# Designing a nanobody against a putative transcriptional regulator from Actinomycetota

Target sequence, possibly one domain of the protein: MAKRMWTIRTGGDLGASVAEIRQLSGHTQAQLADEAAISRDYLAKLESGRSTKVLEHLLRLLRRMGATITVSFEEPDGTP

Starting nanobody, numbered sequentially rather than by an antibody scheme: QVQLQESGGGLVQSGGSLRLSCAASRNLSRNLVVGWYRQAPGNQRELVASITYDGLTSYVDSVKGRFTISRDIAENTVYLQMNSLNPEDTAVYYCKGYDAYIDGSPHYWGKGTQVTVSS

Predicted structure:
């Protein structure tokens, strides 16, 4: 299994990483939204970069302190 | 329809560097993710690195710190800078584009470029 990492700088980066991981795992937006008990439209907004002010501030503070924020995902073998 | 063309492959000694280019035939959409894949003989294709329009990058652990993906939006080109190459990096490298936000998005593949790292 390959471990893949994204370096997150903003809430937009977090949303985009969700979209990429969803595609890598073979989920549609509808399937993932249903599993998370949210609307498909709301998931689409999250993936496109909508975030709260609190999240943006926390990410900025961590980055200014020199922290590296990552999302990691173990890909299934054989993904084309 | 987007067409992708790789270049920059070749033969290099262990410890050397190469820069691969992936040129797109038209402006890349803001939704398109571009990734570099590689395939060694007898192996499945492996996603090595990806970049979004807004600059979010990803890497597989085996190349992190050695490879850097980047893009030039004005030139519609994505680059893979490969440093500290070793023989295990030998493979055909493919550029791929797809829209991460659309279910069932078509995947656009380049023809591939050979990278060979000698000991």

All structures and changes in binding described here are computed predictions, not measurements.

## The CDR2 and CDR3 contacts

Round 1. In the binder, CDR2's Asp54 only grazes target Arg9, while CDR3's Ala100 rests on target Ala19 and hydrogen-bonds through its backbone to Arg22 and Gln23. What does D54G/A100L do?

Prediction: The pair comes out ahead and becomes the current lead. Gly54 makes a backbone hydrogen bond to Arg9, and Leu100 spreads across Ala16, Ala19 and Glu20, keeping the bond to Gln23. Elsewhere, binder Ser50 and Tyr101 gain hydrogen bonds, while Val33 and Leu47 each lose a contact. Leucine plausibly covers the helix surface left open by small alanines, but neither substitution can be credited alone.

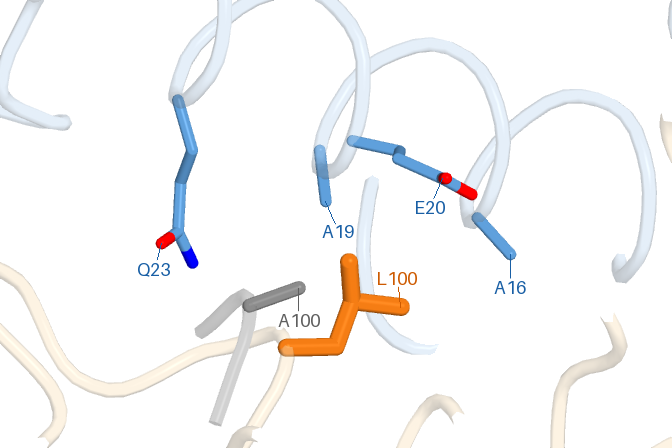
A100L beside target Ala16, Ala19, Glu20 and Gln23, with the old side chain gray, the new one orange and target residues blue. These views use one predicted model apiece and draw its polar contacts as dashes; the text goes by what most predictions agree on, which may be fewer bonds.

Round 2. Binder Leu56 in CDR2 nestles against Trp6 on a target strand and Asp13, Ala16 and Ser17 on a helix. How does L56I fare?

Prediction: It falls far behind the current lead, and the model cannot place the binder reliably. Isoleucine is as large and hydrophobic as leucine but branches at the beta carbon, next to the backbone. Shape probably matters in this niche.

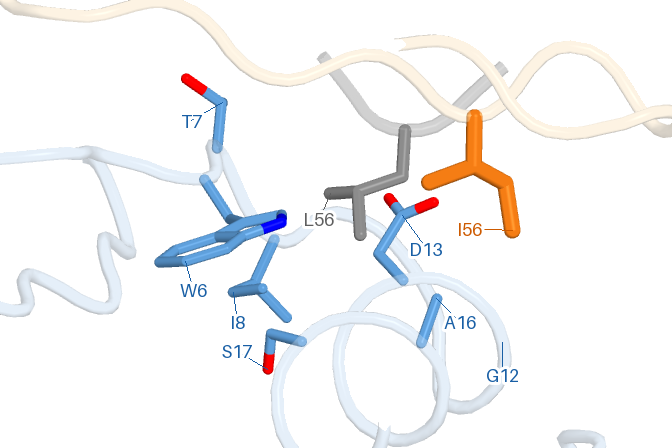
L56I near target Trp6, Asp13, Ala16 and Ser17.

Round 3. Binder Ser58, also in CDR2, hydrogen-bonds to target Arg4 and touches Trp6. What follows from S58M?

Prediction: Methionine comes out ahead and joins the current lead. It lies against Arg4 and Trp6, although Arg4 loses its hydrogen bonds from both this position and binder Ser50. A long, flexible, nonpolar side chain likely gains more from the tryptophan ring and the arginine's carbon stem than those bonds supplied.

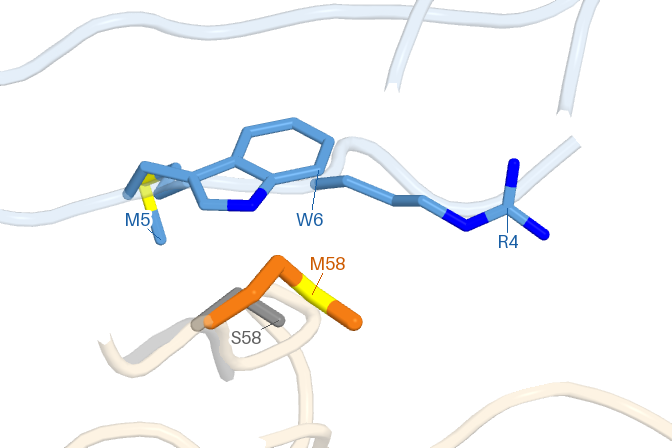
S58M beside target Arg4, Met5 and Trp6.

## CDR1 and the CDR3 loop

Round 4. Binder Arg30 in CDR1 has no lasting contact with the target, and Asp99 in CDR3 makes a backbone hydrogen bond to target Gln23. What is the effect of R30K/D99E?

Prediction: The variant is about level with the current lead, which stays. Lys30 remains clear of the target, and Glu99 only brushes Gln23. Both substitutions preserve charge, and the lost bond appears to matter little.

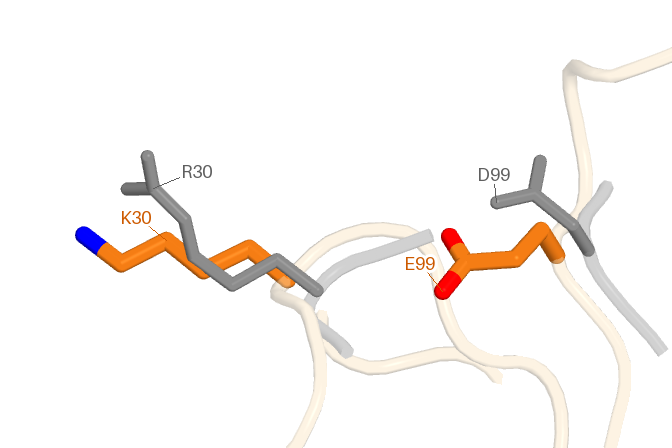
D99E and R30K, with no target residue close enough to draw.

Round 5. Binder Gly54 bonds through its backbone to target Arg9. Binder Asp103 forms a salt bridge with target Arg22, leans on Thr28 and hydrogen-bonds to the backbone of Gln29. Where does G54F/D103S land?

Prediction: It roughly ties and is not kept. Phe54 retains the bond to Arg9, so that contact does not require glycine. Ser103 keeps only a hydrogen bond to Arg22. This may partly replace the salt bridge, or the substitutions may offset each other.

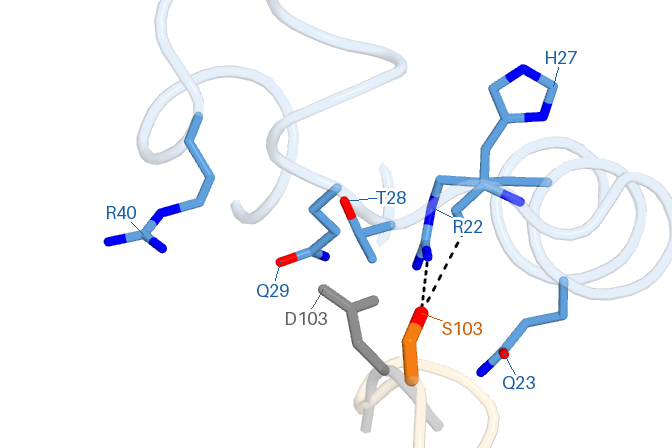
D103S near target Arg22, Thr28 and Gln29.

Round 6. Binder Leu100 covers target Ala16, Ala19 and Glu20, with its backbone bonded to Gln23. What happens with L100G?

Prediction: The design drops far behind, with no dependable binding position. Glycine removes the side chain that covered the helix and may also loosen CDR3. Either effect would be consistent with Leu100 serving as an anchor.

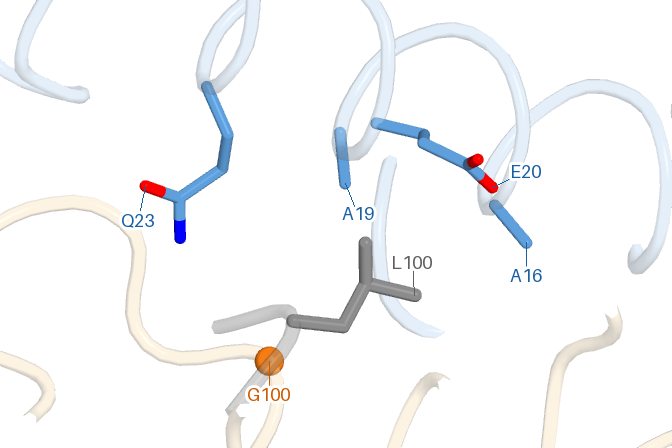
L100G laid onto the earlier design's pose, near target Ala16, Ala19, Glu20 and Gln23.

Round 7. Binder Leu56 sits between target Trp6 and the helix. Binder Tyr101 touches target Ala19, Glu47 and Ser48 and hydrogen-bonds to the Glu47 backbone. How does L56V/Y101W compare?

Prediction: This pair comes out far behind, and its placement is uncertain. Valine is beta-branched like the isoleucine of round 2, and smaller, which makes it a likely cause. Tryptophan could also be too bulky, but its effect cannot be separated.

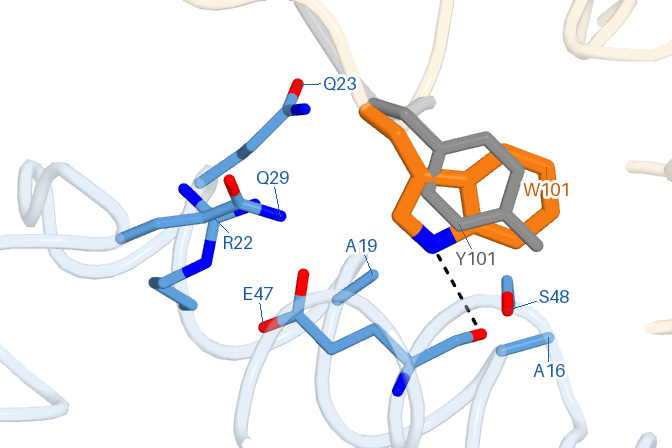
Y101W near target Ala19, Glu47 and Ser48.

Round 8. Binder Arg30 makes no regular contact with the target. What does R30K do by itself?

Prediction: Little changes, and arginine stays. Lysine also remains off the target, so exchanging one positive side chain for another seems immaterial here.

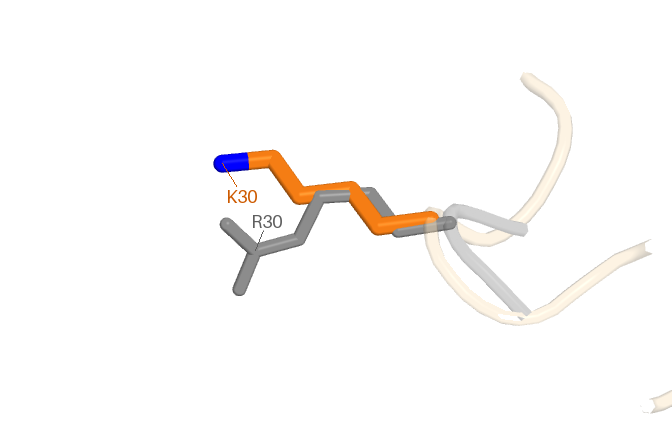
R30K, with no target residue within drawing range.

## Around target Arg9, Glu47 and Trp6

Round 9. Binder Gly55 in CDR2 just skims target Arg9. What comes of G55D?

Prediction: It runs even with the current lead and is set aside. Aspartate could in principle pair with arginine, but Asp55 makes only the same faint contact. Placing opposite charges near each other does not ensure a salt bridge.

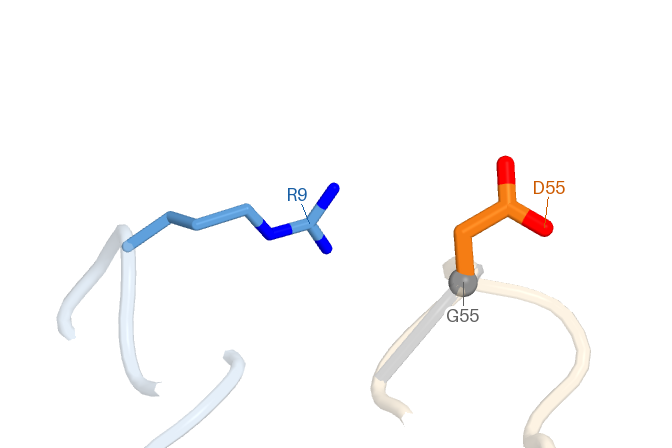
G55D beside target Arg9.

Round 10. Binder Tyr101 lies against target Ala19, Glu47 and Ser48, with a hydrogen bond to the Glu47 backbone. What does Y101L change?

Prediction: The two designs are about equal, and tyrosine is retained. Leu101 still meets Glu47 and Ser48 but loses Ala19 and the hydrogen bond. Nonpolar bulk seems to supply most of what this position needs.

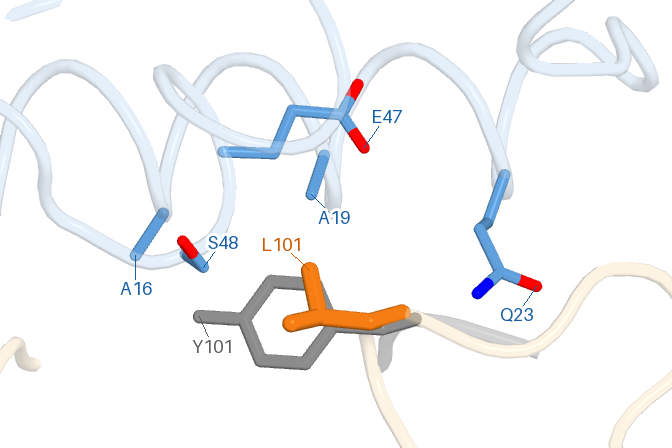
Y101L near target Ala19, Glu47 and Ser48.

Round 11. Binder Met58 stretches along target Arg4 and Trp6. How does M58I perform?

Prediction: Isoleucine trails by a wide margin, and the model settles on no trustworthy complex. Even serine supported a defined interface here, so hydrophobicity alone is not enough. Branching beside the backbone may crowd the target strand, where methionine can bend to fit.

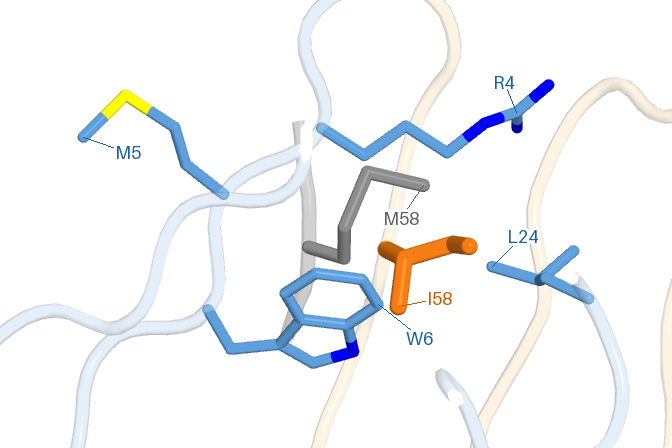
M58I near target Arg4, Met5, Trp6 and Leu24.

## CDR3 and its surroundings

Round 12. Binder Leu32 in CDR1 has no persistent target contact, and the backbone of Asp99 bonds to target Gln23. What is the result of L32F/D99E?

Prediction: The pair comes out ahead and is carried into the current lead. Phe32 stays off the target, and Glu99 only grazes Gln23. Binder Tyr101 now reaches target Ala16 but gives up its bond to the Glu47 backbone. These contacts do not clearly explain the gain. Since D99E was part of a tie in round 4, Phe32 may help by shaping the loops, but it is not tested alone.

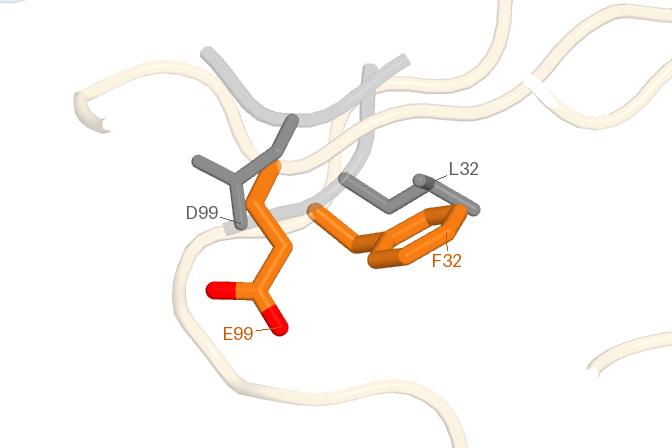
D99E and L32F, with no target residue near enough to show.

Round 13. Binder Tyr101 now spans target Ala16, Ala19, Glu47 and Ser48. What does Y101N bring?

Prediction: Asparagine comes out behind. It hydrogen-bonds to the Glu47 backbone but loses the tyrosine's packing. Together with the tie for leucine, this suggests that covering the surface is worth more than that bond.

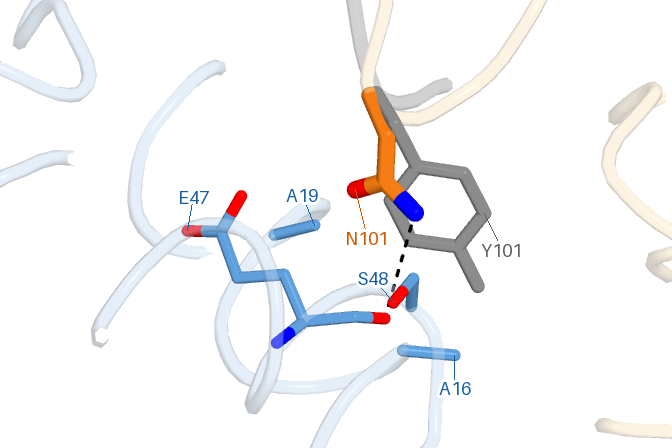
Y101N near target Ala16, Ala19, Glu47 and Ser48.

Round 14. The backbone of binder Gly54 bonds to target Arg9, while Leu100 lies over Ala16, Ala19 and Glu20 and bonds to Gln23. How does G54S/L100N turn out?

Prediction: It lands far behind, without a reliable docking arrangement. Suspicion falls on Asn100, which puts a polar amide against the alanine patch. Position 54 has already accommodated aspartate and phenylalanine, though a cost from serine cannot be excluded.

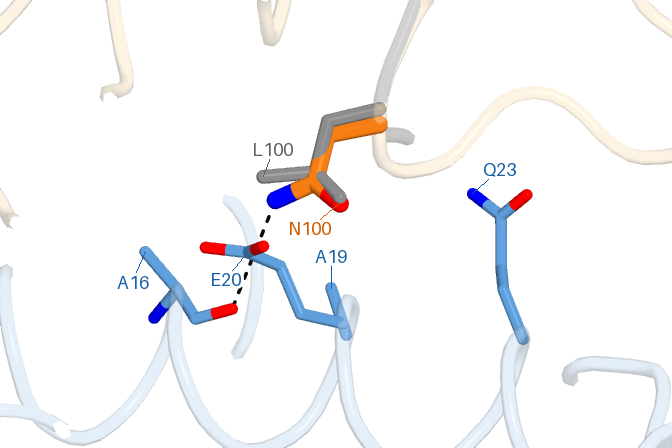
L100N near target Ala16, Ala19, Glu20 and Gln23.

Round 15. Binder Glu99 lightly touches target Gln23, and Asp103 engages Arg22, Thr28 and Gln29. What happens with E99I/D103S?

Prediction: The variant comes out far behind. Ile99 remains marginal at Gln23, and Ser103 only skims Arg22, His27 and Thr28. Binder Tyr98 loses target Gln23, and Tyr101 trades Ala16 for a bond to the Glu47 backbone, while binder Leu47 gains contact with Arg4. D103S was tolerated in round 5, when serine still bonded to Arg22, so Ile99 or the combination may be unsettling CDR3.

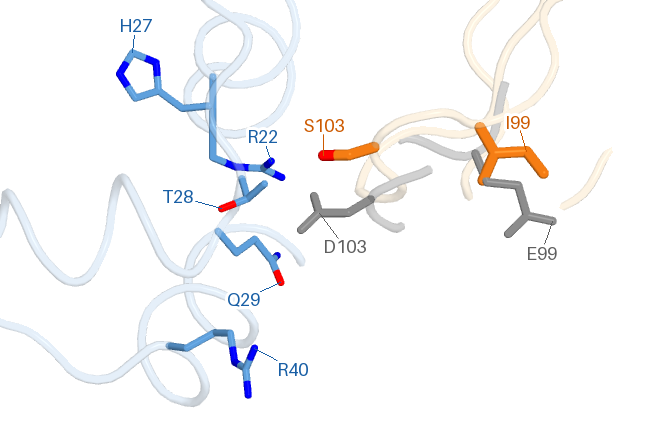
D103S and E99I near target Arg22, His27, Thr28 and Gln29.

Round 16. Binder Arg30 still has no stable contact with the target. What does R30K do now that Phe32 is nearby?

Prediction: Again the result is a draw, and the current lead stands. Lys30 does not engage the target, consistent with a position outside the interface.

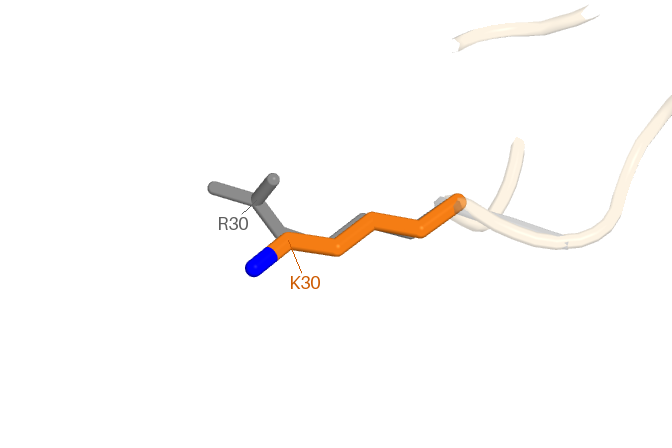
R30K, with no target residue close enough to appear.

Round 17. Binder Gly104 in CDR3 makes no sustained target contact. Where does G104D leave the design?

Prediction: It moves ahead and becomes the current lead. Asp104 makes no steady contact either, but the binder's framework residue Leu47 gains a backbone hydrogen bond to target Arg4 and packs against Arg4 and Leu24. Replacing glycine may stiffen CDR3 and adjust how the binder sits, although the contacts do not establish a cause.

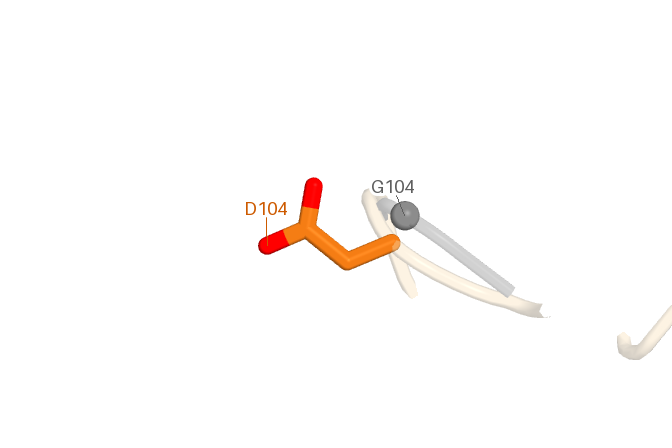
G104D, with no target residue near enough to draw.

## The target strand

Round 18. Binder Met58 now rests against target Arg4, Met5 and Trp6. What is the effect of M58G?

Prediction: Glycine comes out behind, so methionine stays. Gly58 has only faint contact with Met5 and Trp6. Binder Thr57 also loses its backbone hydrogen bond with target Thr7, and Val60 loses contact with Arg4. Methionine thus seems both to cover the surface and to steady the neighboring strand pairing.

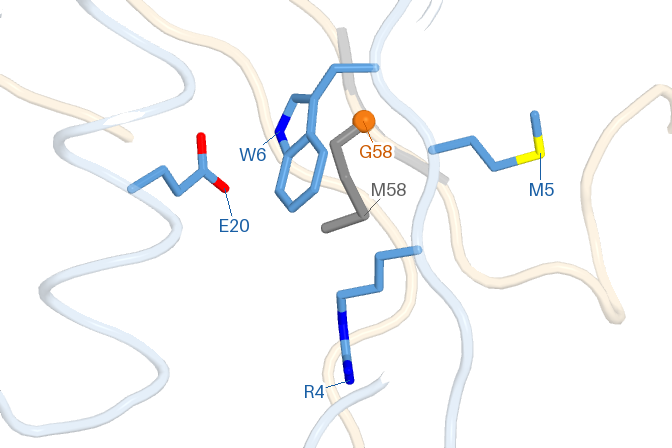
M58G near target Arg4, Met5, Trp6 and Glu20.

## What this target wants from a binder

The best design is the lead from round 17, carrying L32F/D54G/S58M/D99E/A100L/G104D. It comes out far ahead of the starting nanobody in the prediction, with a confidently modelled interface.

Its sequence: QVQLQESGGGLVQSGGSLRLSCAASRNLSRNFVVGWYRQAPGNQRELVASITYGGLTMYVDSVKGRFTISRDIAENTVYLQMNSLNPEDTAVYYCKGYELYIDDSPHYWGKGTQVTVSS

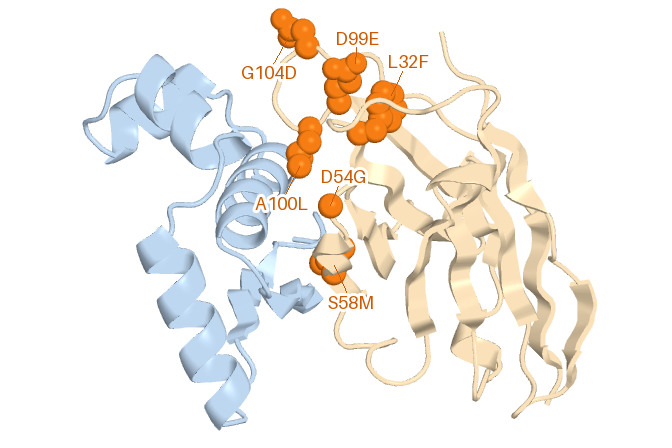
The whole final complex, with the target pale blue, the binder pale orange and side chains that differ from the start as orange spheres.

The predictions favor a binder that pairs with the target's strand and covers the adjacent helix. Binder Thr57, Tyr59 and Asp61 make backbone hydrogen bonds with target Thr7, Met5 and Lys3, supported by Leu47 at Arg4 and Gly54 at Arg9. Beside this pairing, the preferred side chains are leucine at binder position 56, between target Trp6 and the helix, and flexible methionine at 58, over Arg4 and Trp6.

On the helix, the model favors leucine at binder position 100, across target Ala16, Ala19 and Glu20, and a sizeable, largely nonpolar residue such as tyrosine or leucine at 101. Polar contacts surround them: binder Ser50 to target Glu20, the backbones of Leu100 and Ile102 to Gln23, and Asp103 to Arg22. That salt bridge is sensible to keep, though it is not shown to be essential. Phe32 and Asp104 are also worth retaining, as both arrive with predicted gains despite making no steady target contact.

The predictions argue against beta-branched side chains at binder positions 56 and 58, glycine at 58 or 100, asparagine at 101 and probably at 100, and the E99I/D103S combination. Lysine at 30 and aspartate at 55 offer no predicted benefit. Overall, they favor well-shaped nonpolar packing alongside an intact strand pairing.